# Side-chain replacements in a minibinder against a four-helix bundle protein

The target is a four-helix bundle protein from the Bacteroidota/Chlorobiota group.

Target sequence: MSKNFKDLEIWKRGRLLRNEISKLTKTFPSEEKYKLVDQMIRASRSVTANIAEGYGRYHYQENIQFCRHSRGSLTELQDHLTVALDEEYISAEVENEFDNKIEECIRMLNGYIRFLTNSKQSN

Starting binder sequence: MKTKKEVLKEALSNGKLGAVQVGKYKVQILVWDSPGKKAGGLLLDDSAIEEDREEIERLAKEVSPFPVQLILLR

Here is the predicted structure of the unmutated complex.
């Protein structure tokens, strides 16, 4: 039975976030295109790319490390959103909305990491 | 209408990743198939009451053909 990273709930949720970040950054000033916008786009794409790459590894520990990199990209996005708030590109309500979405991804990713960690140790 | 036990058995036995409804809870299913080792995970929001957590875990362990664990999303 073939299974794919695209079936993972955390990947699906990360994909939604990635798309929402892309849409959000289109409202930012053009001066940010190769600055804040570029940073946010790269971080959001790293969330899902790292999950996919980890899934493709044989060893639990390699997968776990890629998942940790994905988690780092999520917290990086949280920081970028504070910059967008400080620059007044987004409202406090929008910043809070995205922060909640990112926190949900982090909770799901933590659960996935815990699953992998526990499964590795019971071997 | 499928029972909690039937929902969990179908999800775990078919190896489908994704979310299923078990009673009033949305439960994320992980089935990991590494060489020589298969493992299942049930990811559940930590707002679920302890009695329901215990029932879900018990039913899943009863029907799963491989080790399964319940993990609370924090």
């Amino acid at each position: 039975m073939s299974k794919n990273f695209k079936d993972l709930e955390i990947w699906k949720r990360g994909r939604l976030l990635r798309n929402e970040i892309s849409k959000l950054t289109k409202t930012f000033p053009s001066e940010e295109k190769y600055k804040l916008v570029d940073q946010m786009i790269r971080a959001s794409r790293s969330v899902t790319a790292n999950i996919a790459e980890g899934y493709g590894r044989y060893h639990y520990q390699e997968n776990i490390q890629f998942c940790r990199h994905s988690r780092g990209s999520l917290t990086e996005l949280q920081d970028h959103l504070t910059v967008a708030l400080d620059e007044e590109y987004i409202s406090a309500e929008v910043e809070n909305e995205f922060d909640n979405k990112i926190e949900e991804c982090i909770r799901m990713l933590n659960g996935y990491i815990r699953f992998l960690t526990n499964s590795k140790q019971s071997n | 209408m499928k029972t909690k036990k039937e929902v969990l058995k179908e999800a775990l036995s078919n190896g489908k990743l994704g979310a299923v409804q078990v009673g009033k809870y949305k439960v994320q299913i992980l089935v990991w198939d590494s060489p020589g080792k298969k493992a299942g995970g049930l990811l559940l929001d930590d707002s679920a009451i302890e009695e329901d957590r215990e029932e879900i875990e018990r039913l899943a362990k009863e029907v799963s053909p491989f080790p399964v664990q319940l993990i609370l999303l924090r």

All structures and outcomes described here are computed predictions, and none has been measured.

## 1. Gly15→Glu

The calculation favors Gly15→Glu over the starting binder, making this design the incumbent. Gly15, in a binder loop, only grazes target Lys3, whereas glutamate forms a salt bridge with it. Binder Leu17, Val31 and Asp33 also engage that lysine, although Leu17 loses target Leu8. Charge pairing probably helps hold this target loop against the binder.

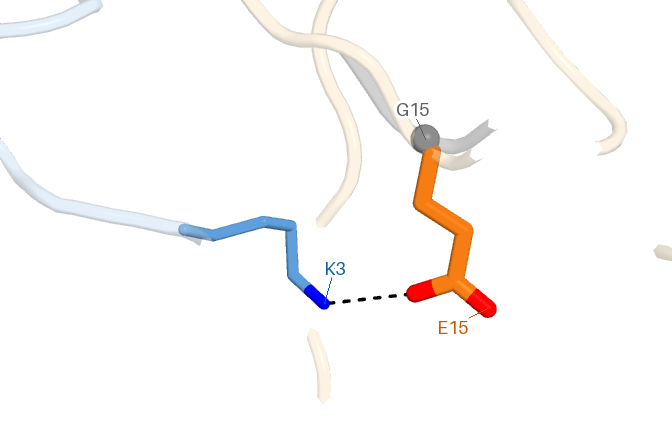
Gly15→Glu beside target Lys3, with the old residue in gray, the new one in orange and the target in blue. Here and below, any dashes link polar atoms that lie close in one sampled model; only those that persist from model to model count as bonds in the text.

## 2. Gly18→Lys

Gly18→Lys is strongly disfavored, and the incumbent stands. The loop glycine lightly touches target Asp7 and Glu9. Lysine rests against Asp7, but binder Glu15 and Leu17 lose target Lys3, and binder Ala19 loses its backbone hydrogen bond to target Glu9. Despite a suitable charge, the long side chain appears to disturb the loop's fit.

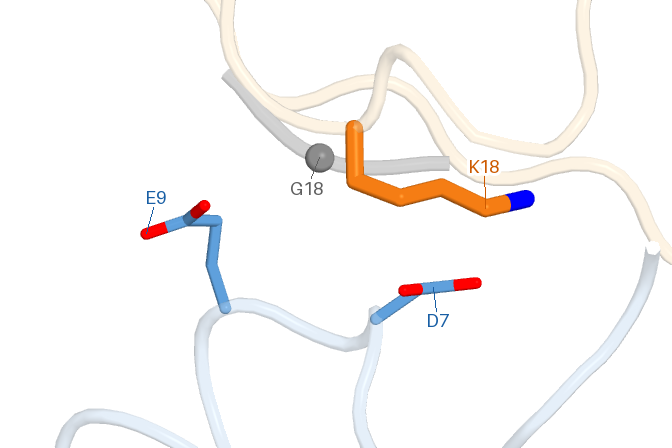
Gly18→Lys with target Asp7 and Glu9.

## 3. Glu15→Leu/Arg74→Met

The calculation disfavors Glu15→Leu/Arg74→Met, so neither replacement is kept. Leu15 contacts target Met1 in place of the salt bridge to Lys3, and binder Trp32 loses target Tyr55. At the binder's C-terminus, Met74 removes a positive charge near target Arg114. The lost salt bridge may outweigh any relief of repulsion, but the two effects are not separated.

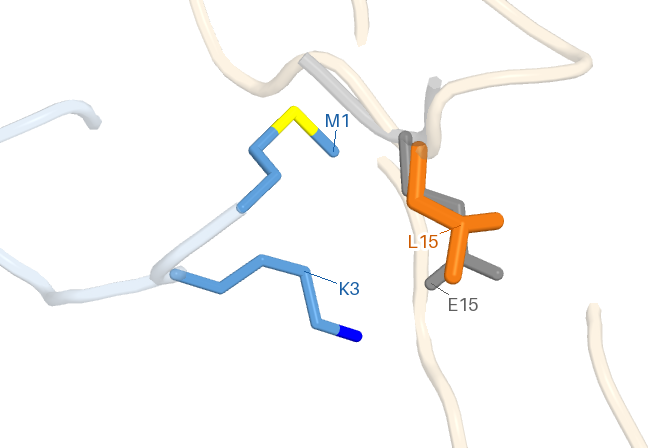
Glu15→Leu with target Met1 and Lys3.

## 4. Leu73→Met

Leu73→Met is essentially neutral and is not adopted. On the binder's fourth strand, leucine lies against target Met108, while methionine also reaches Arg107. This patch of helix seems to accept either hydrophobic side chain, with no evident benefit from the added contact.

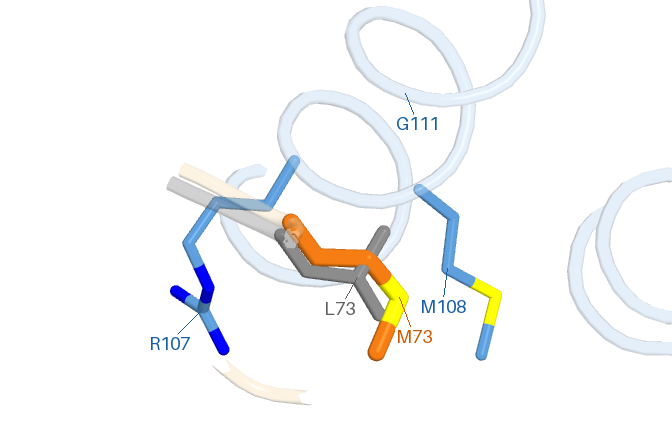
Leu73→Met near target Arg107, Met108 and Gly111.

## 5. Gly41→Trp

The design carrying Gly41→Trp is strongly disfavored and is dropped. Gly41, on the third strand, sits just within reach of target Phe115. With tryptophan there, the binder can no longer be placed reliably on the target. Glycine plausibly leaves room for the target's aromatic ring that an indole would take away.

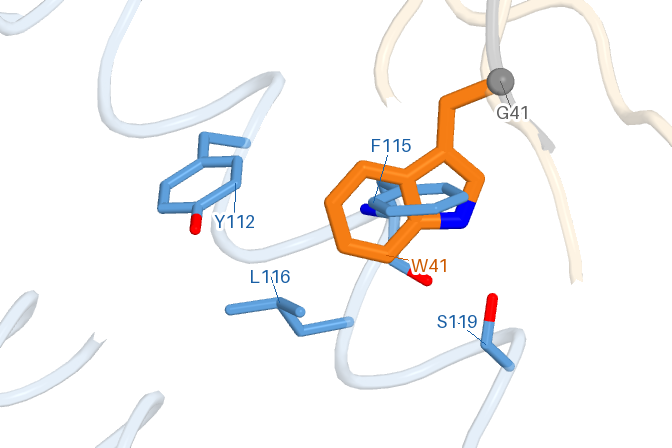
Gly41→Trp laid onto the earlier design's pose, with target Tyr112, Phe115, Leu116 and Ser119.

## 6. Leu17→Ile/Pro35→Gln

Leu17→Ile/Pro35→Gln is favored, and both loop replacements enter the incumbent. Ile17 keeps leucine's contacts with target Lys3, Asp7 and Tyr55 and adds Leu8. Position 35 trades a marginal contact with target Tyr58 for one with His59, while binder Val31 and Asp33 release target Lys3. A closer fit of the β-branched isoleucine is one possible cause, though neither replacement is tested alone.

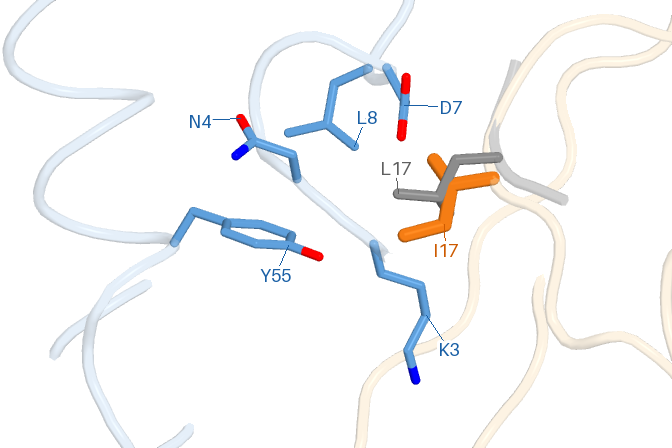
Leu17→Ile among target Lys3, Asn4, Asp7, Leu8 and Tyr55.

## 7. Leu43→Phe

Relative to the incumbent, Leu43→Phe is disfavored, and leucine stays. This third-strand leucine covers target Gly111, and phenylalanine extends to Tyr112 and Phe115 as well. Some contacts appear elsewhere, but the Glu15 salt bridge breaks and binder Ala19 no longer packs against target Glu9. The larger ring may gain local contact at the expense of the overall fit.

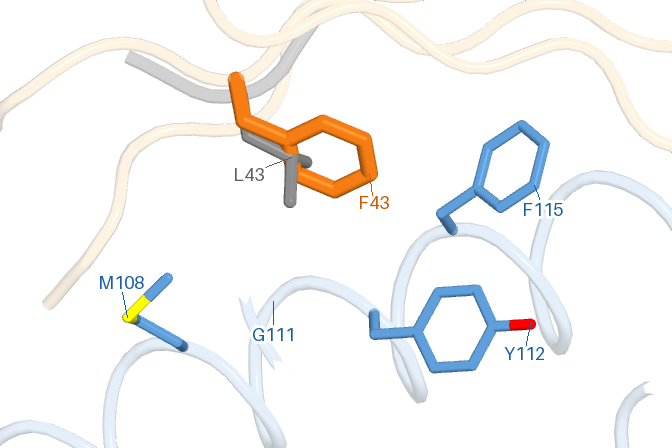
Leu43→Phe facing target Met108, Gly111, Tyr112 and Phe115.

## 8. Gln35→Asn/Gly40→Trp

The calculation strongly disfavors Gln35→Asn/Gly40→Trp, leaving the incumbent in place. The shorter Asn35 loses a faint contact with target His59, and third-strand Trp40 makes no more than glycine's glancing contact with target Phe115. The Glu15 salt bridge also disappears. Tryptophan may strain the binder's sheet, but the contacts neither explain the size of the effect nor assign it to one replacement.

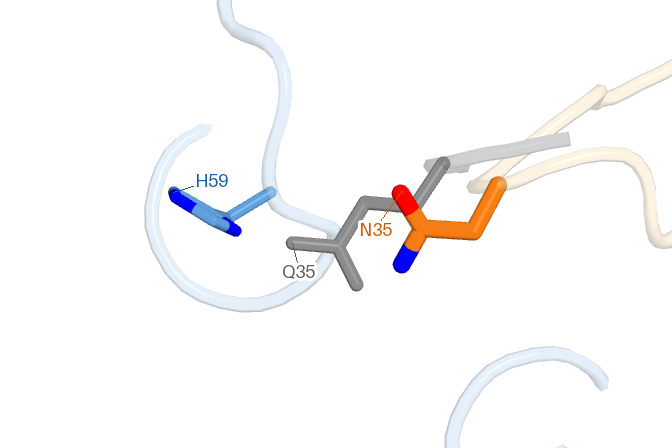
Gln35→Asn beside target His59.

## 9. Leu30→Arg/Leu43→Arg

Leu30→Arg/Leu43→Arg is heavily disfavored and is discarded. In the incumbent, second-strand Leu30 meets target Tyr112 and Phe115, and Leu43 meets target Gly111. The arginines leave the arrangement of the complex uncertain. Burying long, charged side chains against this largely nonpolar surface is probably costly, although either one could be responsible.

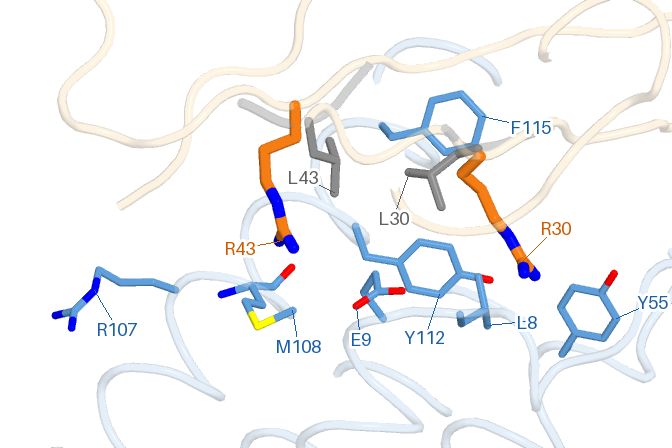
Leu30→Arg/Leu43→Arg laid onto the earlier design's pose, with target residues including Leu8, Met108, Tyr112 and Phe115.

## 10. Asn14→Val

The calculation shows no clear preference for Asn14→Val, so asparagine remains. In the binder's first helix, asparagine brushes target Met1 and valine brushes target Lys3. The position appears too peripheral for this change in polarity to matter.

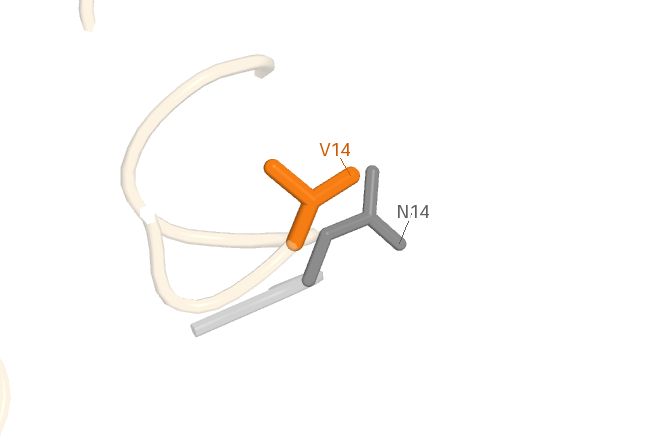
Asn14→Val, with no target residue close enough to be drawn.

## 11. Leu43→Pro

With Leu43→Pro, the design is strongly disfavored and is set aside. The leucine over target Gly111 is gone, and no dependable binding geometry emerges. Proline lacks a backbone amide hydrogen and fits poorly within a β-strand, so it may damage the sheet as well as the contact.

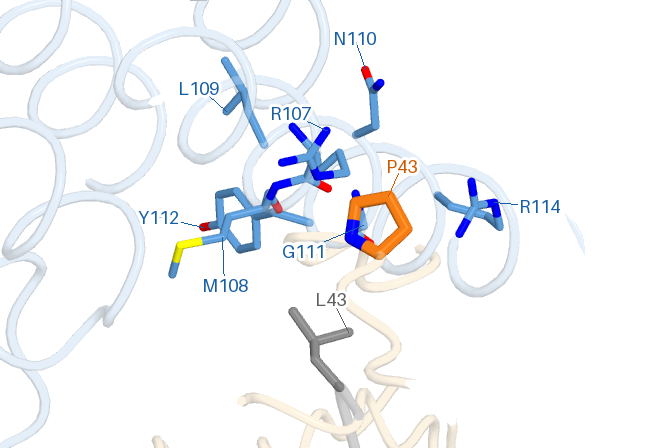
Leu43→Pro laid onto the earlier design's pose, with target Arg107 through Tyr112 and Arg114.

## 12. Lys37→Tyr/Leu43→Val

Lys37→Tyr/Leu43→Val is disfavored by a wide margin, and the incumbent is unchanged. Third-strand Lys37 skims target Tyr60 and Asn123, while tyrosine skims only Tyr60. Val43 fails to maintain leucine's contact with target Gly111. Valine may be too short to reach a helix position that has no side chain, though Tyr37 could also contribute.

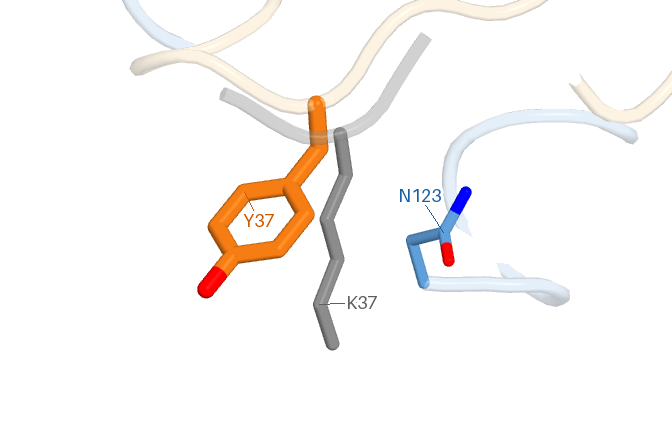
Lys37→Tyr near target Asn123.

## 13. Ile17→Phe

The calculation strongly disfavors Ile17→Phe, and isoleucine is retained. Both side chains contact target Lys3, Asp7, Leu8 and Tyr55, and the design even gains hydrogen bonds elsewhere. The contacts therefore do not explain the result. Since leucine and isoleucine are both tolerated, the site may suit an aliphatic shape better than a flat ring.

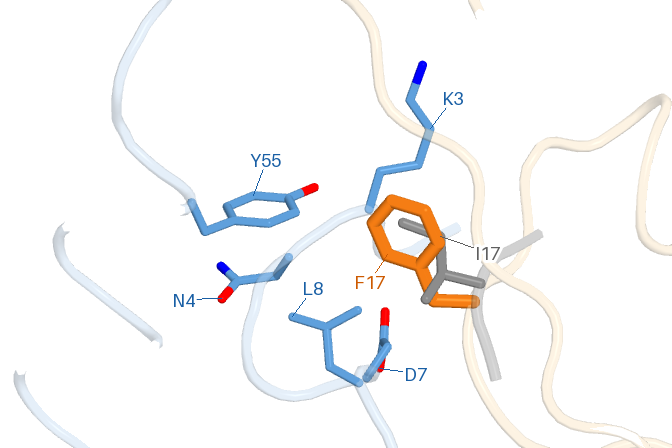
Ile17→Phe among target Lys3, Asn4, Asp7, Leu8 and Tyr55.

## 14. Gln28→Glu

Gln28→Glu is favored by the calculation and joins the incumbent. Glutamine on the second strand lies against target Glu9. Glutamate preserves that contact and adds a hydrogen bond to the Glu9 backbone. A carboxylate is a good acceptor for a backbone amide, which likely compensates for bringing two acidic residues together.

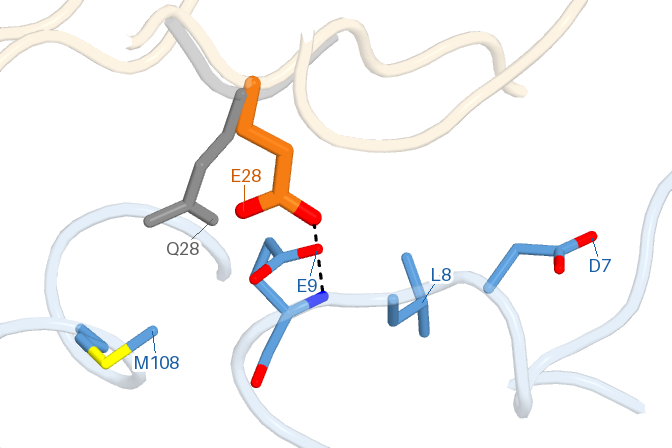
Gln28→Glu with target Asp7, Leu8, Glu9 and Met108.

## 15. Glu28→Lys

Glu28→Lys is strongly disfavored, so glutamate stays. Lysine loses the hydrogen bond to target Glu9 and finds no lasting partner. The binder shifts, gaining hydrogen bonds to target Tyr58 and Asn123 while its Glu15–Ile17 segment loses target Lys3 and Asp7. This suggests that position 28 needs a hydrogen-bond acceptor more than a charge opposite to the nearby acids.

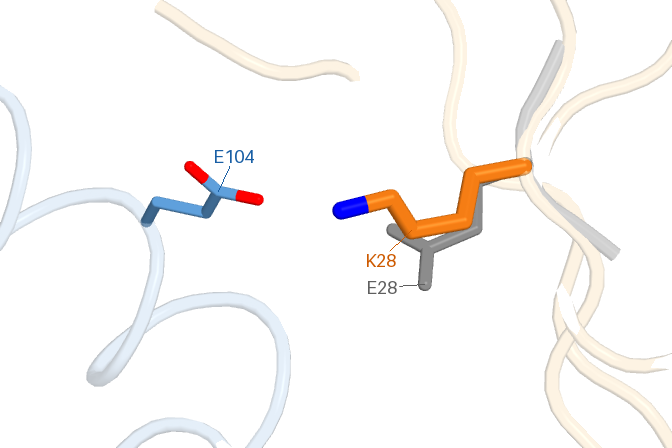
Glu28→Lys with the old binder laid onto the new pose, near target Glu104.

## 16. Trp32→Lys

The calculation sharply disfavors Trp32→Lys, and tryptophan is kept. From the second strand, the indole contacts target Tyr55, Arg57, Tyr60, Asn63, Phe115 and Leu116. Lysine hydrogen-bonds to the Tyr55 backbone but packs against only Tyr60 and Phe115. A narrow, charged chain apparently cannot fill this aromatic-rich pocket.

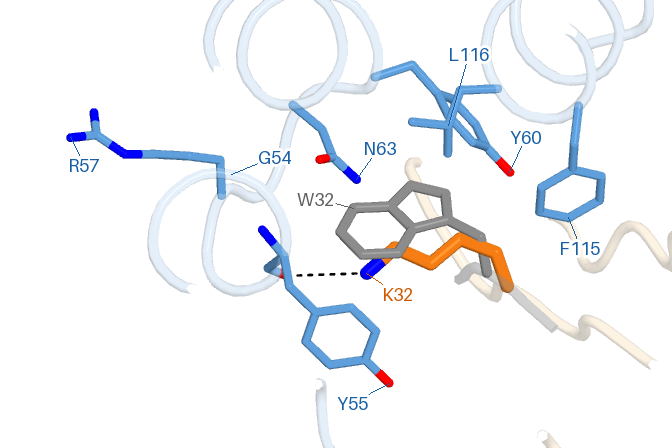
Trp32→Lys among target Gly54, Tyr55, Arg57, Tyr60, Asn63, Phe115 and Leu116.

## Final design and target preferences

The best design carries Gly15→Glu/Leu17→Ile/Gln28→Glu/Pro35→Gln and is strongly favored over the starting binder, with a confidently predicted interface.

Final binder sequence: MKTKKEVLKEALSNEKIGAVQVGKYKVEILVWDSQGKKAGGLLLDDSAIEEDREEIERLAKEVSPFPVQLILLR

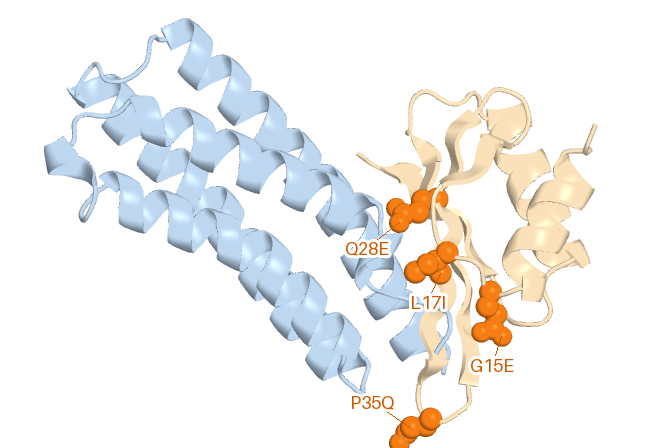
The final complex, with the target in pale blue, the binder in pale orange and side chains that differ from the start as orange spheres.

The predictions favor a hydrophobic sheet face fitted closely to the target's helices. Binder Trp32 supplies a large aromatic ring between target Tyr55, Tyr60 and Phe115. Binder Leu30, Leu43, Ile71 and Leu73 cover the target helix from Arg107 to Phe115. Leucine is the preferred residue among those tried at position 43, whereas position 73 also accepts methionine. Loop position 17 suits a branched aliphatic residue.

Around this core, the favored polar residues have specific partners. Binder Glu15 pairs with target Lys3, and binder Glu28 hydrogen-bonds to the backbone of target Glu9. The final model also links binder Lys26 to target Glu9, binder Gln69 to target Asn118 and Ser119, and the binder Leu72 backbone to target Arg114, although these positions are untested.

The predictions argue against bulky replacements of binder Gly18, Gly41 and possibly Gly40, phenylalanine at 17 or 43, proline at 43, lysine at 28, and positive charge within the hydrophobic core. Added contacts alone do not make a design favored, particularly when established polar interactions are lost in exchange.